# A minibinder against endoribonuclease YbeY

The target is endoribonuclease YbeY from Clostridia.

Target sequence: MKGRAMRAIVTMENQEFESLIRQAVEATLQAEGMERDCEVEVSFASLSEIRRINREQRGVDRPTDVLSFPMEESPEDAPPDPSTGAVFLGSMVLCPEKARAQALEYGHSLEREIGFLTVHSVLHLLGYDHETGEEEEAEMFQKQEAVLRKMGLTR

Starting binder: MTLAERAQEFLRGLRASLPRERFYLFGFARRMVKDLVHAEEQAGSEEEADRAMEAIYEEFYERLSLDGAEDIVEEIRRFFAEALR

Computed backbone of the complex, before any changes:
């Protein structure tokens, strides 16, 4: 009997993109070889709301597309949730208005943009950091594209 | 109601009271509350429970560098003070 695949526990408000976001979170965690169940909280913000969060938490007074708040810098060290056994990776905040504008600008579907931002955020919650250099940025981008390709969300 | 059940009710109220721009803090609050309930349930004495719970509060602040969460932690502390009296 084969072992059970890890499960992504995604907590969010009822939303048009719920199924897509769940799929993106799970695909990213599976691609990264996560064996334990993982939990991610997803919330949504208007342009003004995410601008305020960005200013308060990052010192940047402008809107952005997604913000990621990891629970731990090293999620492999995180204690499991006592009731579910899952590792809580942290929280992400998505701005659908910004995602829509970016999808139009880049010339691809809103679904692909939401998927991309979700994959990007999950990688950050796992501790990937694009600020360490161009090579790490390129590797993150390649990981993101590979997950999106697997989901059928190509350019 | 059990402590776990009261804690779930508290969390529903907490979520309902948060403005949308603070929803991103809820998952951290929920996890802290779960850890605190677990520590209370596993403790063999009142003194042991108090020490374990205080350690959870301290570790949470050390791990989470989010401005503006202090009022939420204070609400959690108040809930447990009341629930365990």
């Amino acid at each position: 009997m084969k072992g059970r695949a890890m499960r992504a526990i995604v907590t969010m408000e009822n939303q048009e993109f719920e199924s897509l976001i769940r799929q993106a979170v799970e695909a990213t965690l599976q691609a990264e070889g996560m064996e334990r169940d993982c939990e991610v909280e997803v919330s949504f913000a208007s342009l003004s709301e995410i601008r305020r969060i960005n200013r308060e938490q990052r010192g940047v007074d402008r809107p952005t597309d997604v913000l990621s708040f990891p629970m731990e810098e090293s999620p492999e060290d995180a204690p499991p949730d006592p009731s579910t056994g899952a590792v809580f990776l942290g929280s992400m905040v998505l701005c659908p208005e910004k995602a829509r504008a970016q999808a139009l600008e880049y010339g691809h579907s809103l679904e692909r943009e939401i998927g991309f931002l979700t994959v990007h955020s999950v990688l950050h919650l796992l501790g990937y950091d694009h600020e360490t250099g161009e090579e790490e940025e390129a590797e993150m981008f390649q990981k993101q594209e590979a997950v999106l390709r697997k989901m059928g969300l190509t350019r | 109601m059990t402590l776990a059940e009261r804690a779930q009710e508290f969390l529903r109220g907490l979520r309902a009271s948060l403005p949308r721009e603070r929803f991103y803090l809820f998952g951290f609050a929920r996890r802290m509350v779960k850890d605190l309930v677990h520590a209370e349930e596993q403790a063999g004495s009142e003194e042991e429970a108090d020490r374990a719970m205080e350690a959870i509060y301290e570790e949470f602040y050390e791990r989470l560098s989010l401005d503006g969460a202090e009022d939420i932690v204070e609400e959690i502390r108040r809930f447990f003070a009341e629930a365990l009296r």

All structures and changes in binding described here are computed predictions, not measurements.

## Helix 3 beside target E72

With R63G, the binder is expected to bind about as tightly as the starting design. Binder R63, on helix 3, rests against target E72 and forms a salt bridge with it, whereas glycine keeps no lasting contact. The bridge seems to be worth little, as is common when water competes for both charges. The starting design remains the template, the best design so far, on which each mutant is built.

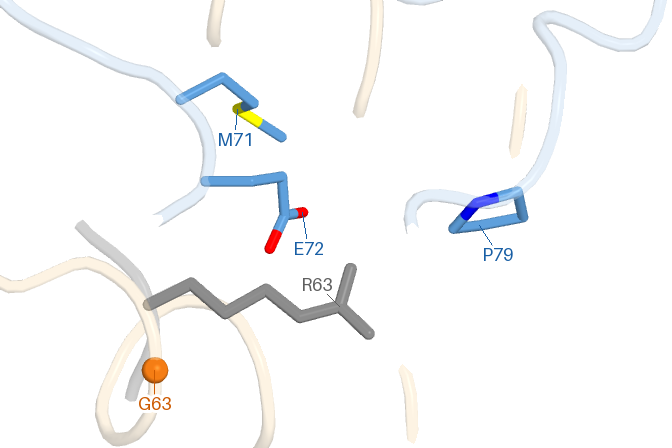
R63G near target M71, E72 and P79, with the old side chain in gray, the new one in orange and target residues in blue. Only one of the repeated predictions is pictured each time, with dashes for its possible hydrogen bonds; only those that persist from model to model count as bonds in the text.

Should R63Y be adopted, the target is predicted to be held about equally tightly. Tyrosine replaces the salt bridge with a hydrogen bond to target E72, lies against target M71 and hydrogen-bonds to its backbone. Since arginine, glycine and tyrosine fare alike, this position appears permissive. The template keeps R63.

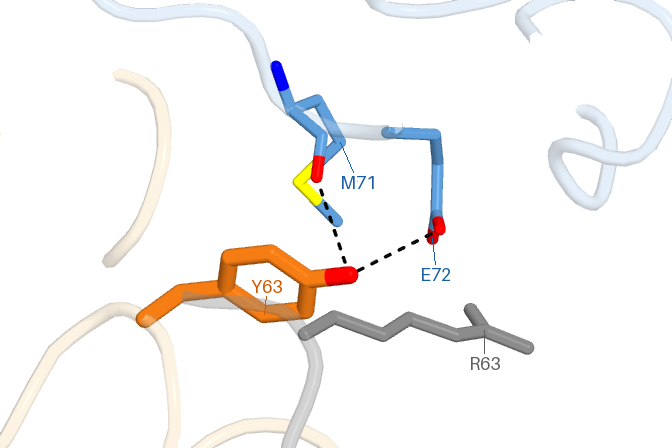
R63Y beside target M71 and E72, with the old binder superimposed on the new pose.

## Helices 2 and 3 around target F69 and E41

If Y24K is made, the binder is predicted to bind far worse. Binder Y24, on helix 2, nestles against target I53, F69 and V93, hydrogen-bonds to Q57 and makes a backbone hydrogen bond to S91. The lysine mutant cannot be placed reliably on the target, so its contacts are unknown. A flexible, charged chain is probably a poor replacement for a ring on this hydrophobic patch.

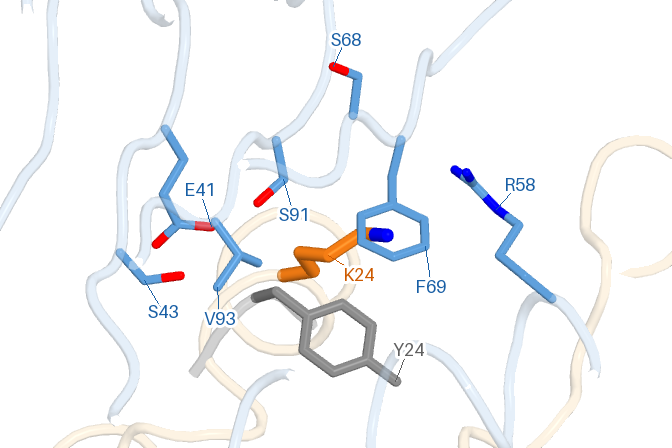
Y24K, overlaid on the template's pose, among target residues including F69, S91 and V93.

The predicted effect of G27P on binding is unfavorable. The backbone of binder G27 hydrogen-bonds to E41, on a target strand. Proline touches E41 but lacks the amide hydrogen to donate such a bond, and it tends to distort helices. Either could explain the loss, and contacts shift elsewhere too, with binder F28 leaving target P70. Glycine stays.

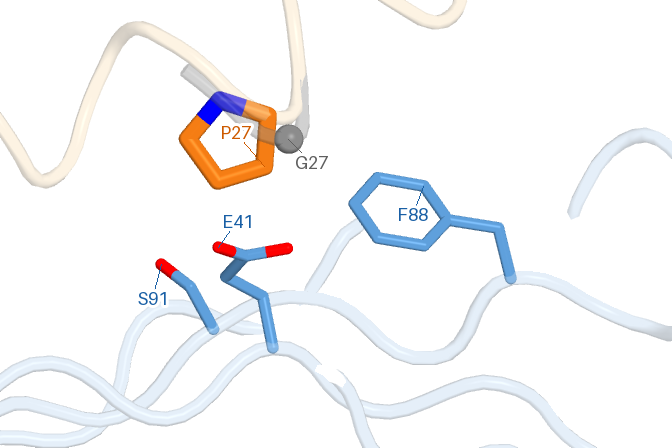
G27P with target E41, F88 and S91.

For D67Y, the computed verdict on binding is strongly favorable. Binder D67, on helix 3, offers only a backbone hydrogen bond to target Q57. Tyrosine keeps it, sets its ring against target F69 and hydrogen-bonds to the backbone of P70. The likely benefit is that one side chain both covers hydrophobic surface and satisfies a polar group beside it. Elsewhere, binder R31 gains contact with target F88, while binder R63 loses its salt bridge. This mutant becomes the template.

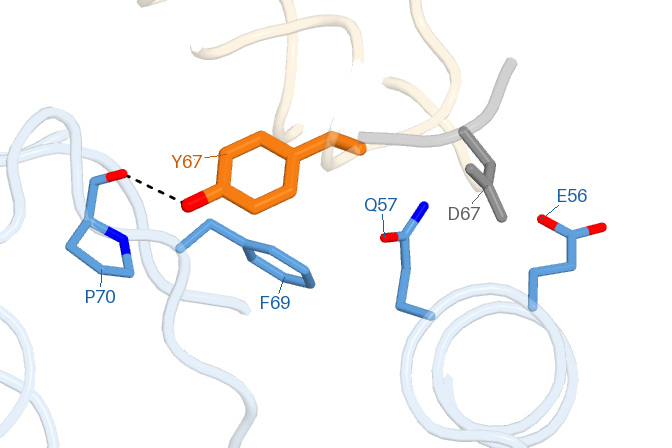
D67Y with target E56, Q57, F69 and P70.

## The target loops at E13 and P82

The binder with R15K roughly matches the template in predicted binding. Binder R15, on helix 1, leans on target E13 and forms a salt bridge with it. The shorter lysine keeps the charge but makes no persistent contact, which suggests that this bridge is also dispensable. The substitution is not carried forward.

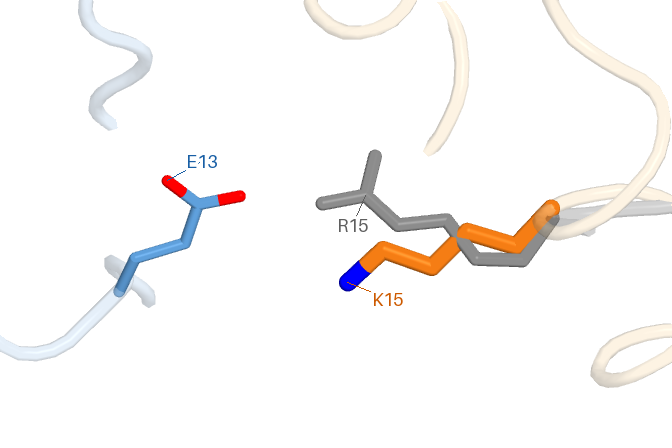
R15K and target E13.

With R15S/H38I, the binder is expected to bind less tightly. Serine loses the contact with target E13, while isoleucine sits against target P82 much as binder H38 does. The tolerance of R15K might implicate H38I, but lysine preserves a positive charge and serine does not. Neither substitution can be singled out, and both are dropped.

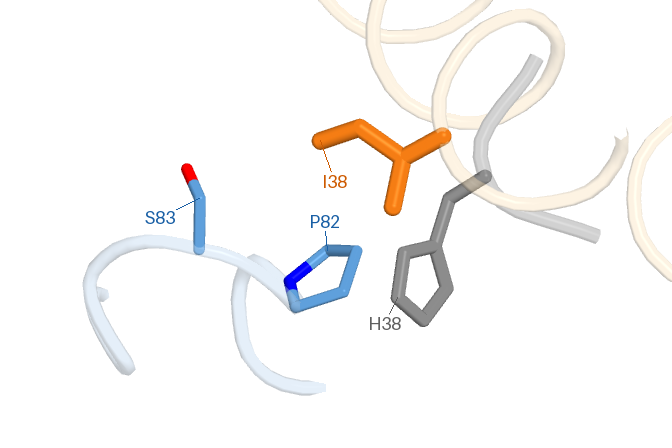
H38I beside target P82 and S83.

Should F23I/R31Y be adopted, the modelled hold on the target weakens. Binder F23 only grazes target E41 and S43, and isoleucine settles against S43. Binder R31 hydrogen-bonds to the backbone of target P79 and P80 and lies along D81 and F88. Tyrosine still meets F88 but bonds instead to D81 and the backbone of A86, and binder K34 loses its hydrogen bond to target S83. Arginine may suit this loop's backbone carbonyls better, though F23I could share the blame. The template is unchanged.

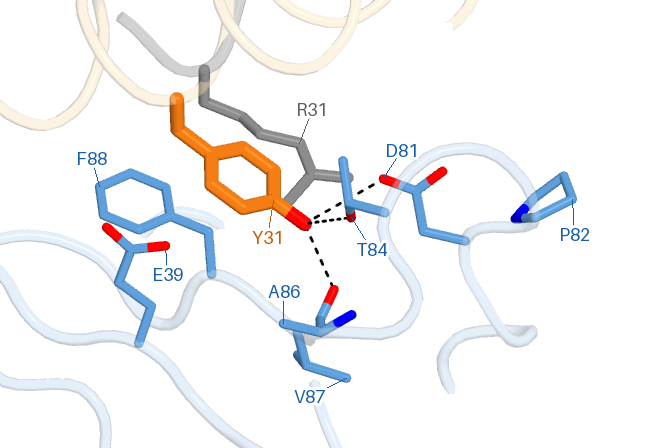
R31Y among target residues including D81, P82, A86 and F88.

## The target's F69 and V93 patch and its borders

If Y24R/Y67N is made, binding is expected to be far worse. Both binder tyrosines lie against target F69 in the template, and the mutant has no trustworthy bound arrangement. Replacing both rings with polar side chains plausibly leaves the patch uncovered. That agrees with Y24K, although the separate costs are unknown.

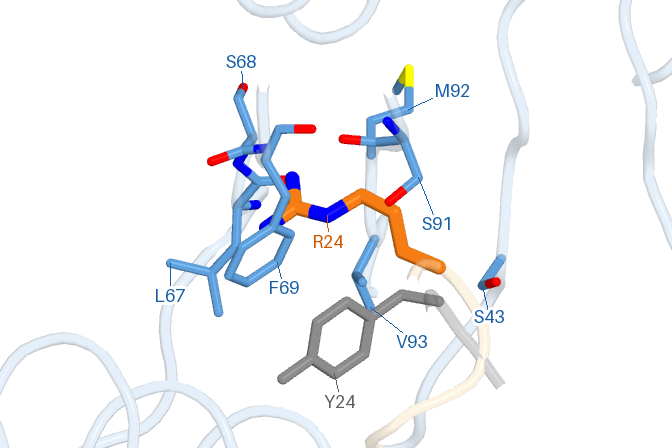
Y24R, overlaid on the template's pose, near target residues including F69, S91 and V93.

The predicted effect of Y24W/F26Y is about neutral. Tryptophan spreads over target I53, Q57, F69, S91 and V93, keeping the backbone hydrogen bond to S91 but not the bond to Q57. Binder residue 26 merely brushes target E41 with either ring. Position 24 thus appears to have room for a larger aromatic group, but the pair is not retained.

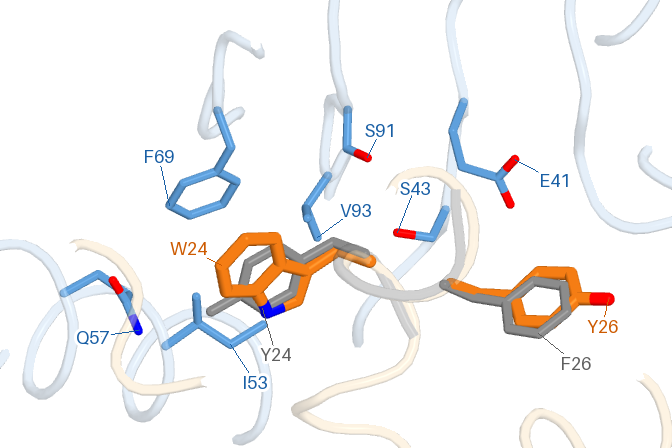
Y24W/F26Y with target residues including E41, I53, Q57, F69 and V93.

For Y24F/F60R, the computed verdict on binding is favorable. Phenylalanine gives up the hydrogen bond to target Q57 and the contact with I53, but it fits against Q57, F69 and V93 and keeps the backbone bond to S91. On helix 3, arginine preserves binder F60's contact with target M71 and adds a salt bridge to E72.

The tyrosine hydroxyl at position 24 seems unnecessary, and arginine's long, charge-tipped chain may suit a methionine next to a glutamate. Neither substitution is tested alone, so the gain belongs to the pair. Both join D67Y in the template.

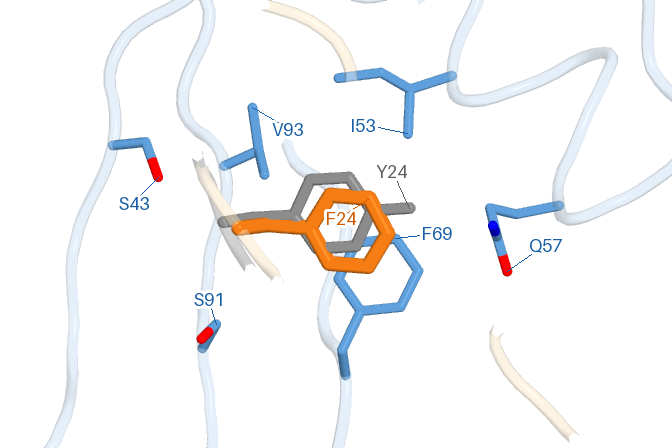
Y24F with target S43, I53, Q57, F69, S91 and V93.

The binder with F23W is predicted to bind about as well as this new template. Binder F23 skims target E13, E41 and S43, and the larger tryptophan reaches E13 more fully. Laying a ring against a charged loop residue apparently adds little, and F23 stays.

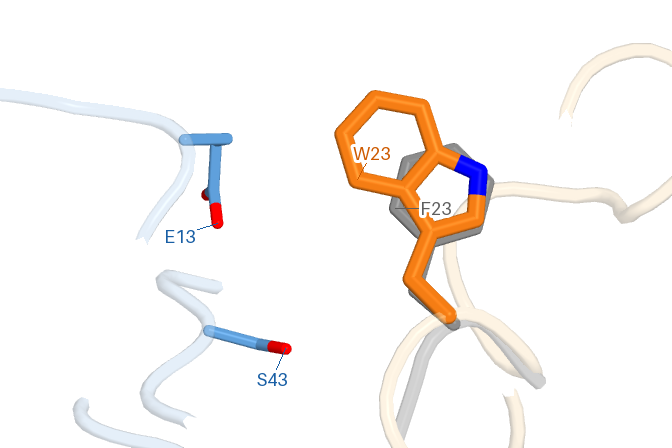
F23W beside target E13 and S43.

## The target surface from Q57 to F88

With F28S, the binder is expected to bind less tightly. Binder F28, on helix 2, fits among target F69, P70, M71, F88 and G90, whereas serine reaches only M71. A small polar side chain probably leaves this largely nonpolar site underfilled, and the template keeps phenylalanine.

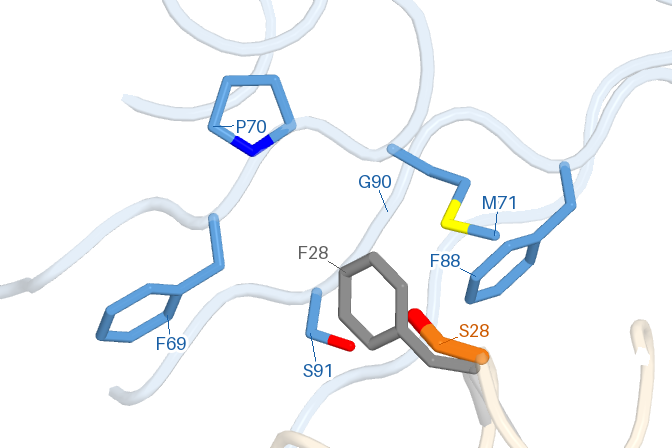
F28S with target F69, P70, M71, F88, G90 and S91.

Should R15I/F28V be adopted, the target is predicted to be held far more weakly. The binder shifts to a different pose, in which valine makes only glancing contact with target E41 and F88. Binder R15 hardly reaches target E13 in this template, and isoleucine hardly reaches target Q57. Losing the F28 ring is the likelier cause, given F28S and valine's short, branched shape, which helices disfavor. A contribution from R15I cannot be excluded.

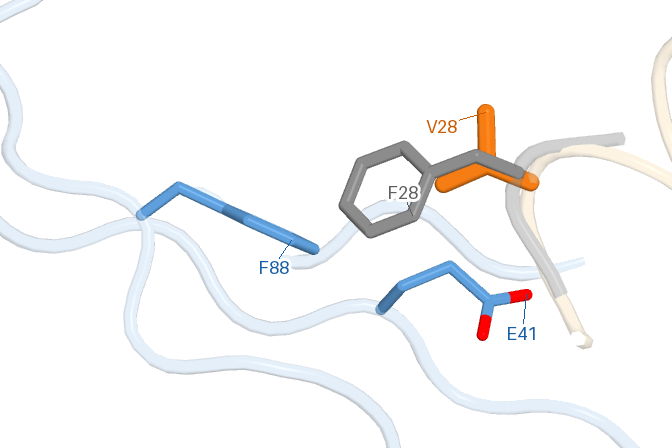
F28V near target E41 and F88, with the old binder superimposed on the new pose.

If F24E/R30L is made, modelled binding is far worse. In the template, binder F24 covers target F69 and V93, and binder R30 forms a salt bridge with target E39. No dependable pose emerges for the mutant. Glutamate would bring a charge onto the hydrophobic patch, echoing the lysine and arginine mutants, and leucine cannot form the bridge. Both may matter, and neither is kept.

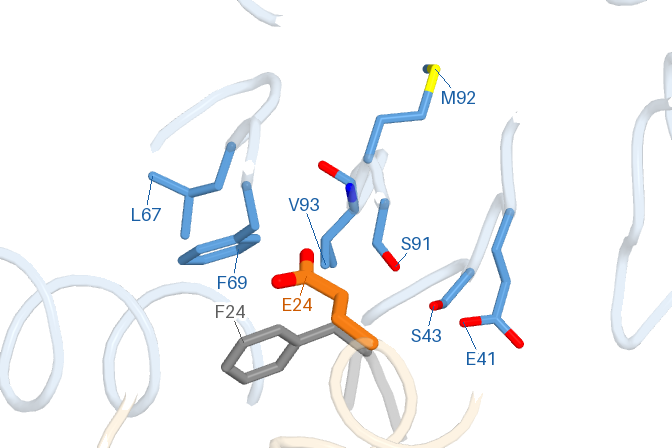
F24E, overlaid on the template's pose, near target residues including E41, F69, S91 and V93.

The predicted effect of A55E/Y67L on binding is unfavorable. Binder residue 55 has no stable target contact before or after. Leucine keeps the backbone hydrogen bond to target Q57 and still touches F69, but it loses tyrosine's bond to the P70 backbone, and binder F28 slips off target G90. Hydrophobic contact alone may be insufficient at position 67, although an indirect effect of A55E is possible. The template stands.

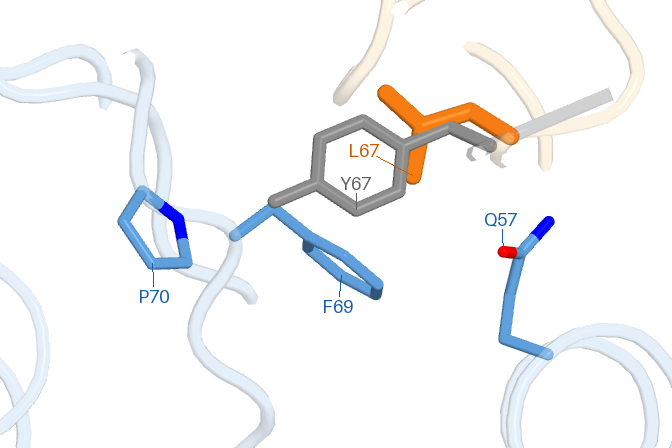
Y67L with target Q57, F69 and P70.

## What the YbeY surface asks of a binder

The best design overall carries Y24F/F60R/D67Y. It is predicted to bind far better than the starting design, and its interface is modelled with confidence.

Final binder: MTLAERAQEFLRGLRASLPRERFFLFGFARRMVKDLVHAEEQAGSEEEADRAMEAIYEERYERLSLYGAEDIVEEIRRFFAEALR

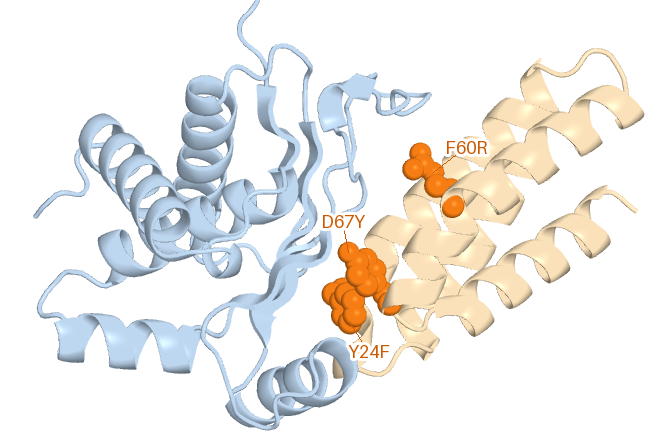
The final complex, with the target in pale blue, the binder in pale orange and the side chains that differ from the start as orange spheres.

The predictions favor aromatic side chains at binder positions 24, 28 and 67, gathered around target F69. Position 24 accommodates phenylalanine, tyrosine or tryptophan. Position 28 does best with phenylalanine, which reaches across to target F88. At position 67, tyrosine combines ring contact with a hydrogen bond to the target backbone and gives the clearest gain.

Around this core, the predictions favor binder G27 against target E41. With less certainty, because the evidence comes from paired substitutions, they favor binder R31 along the target's P79 to D81 loop and binder R60 beside target M71 and E72. Binder positions 15, 23 and 63 tolerate the single substitutions tried. The changes to avoid are a charge of either sign at position 24, proline at 27, a small side chain at 28 and loss of the tyrosine at 67.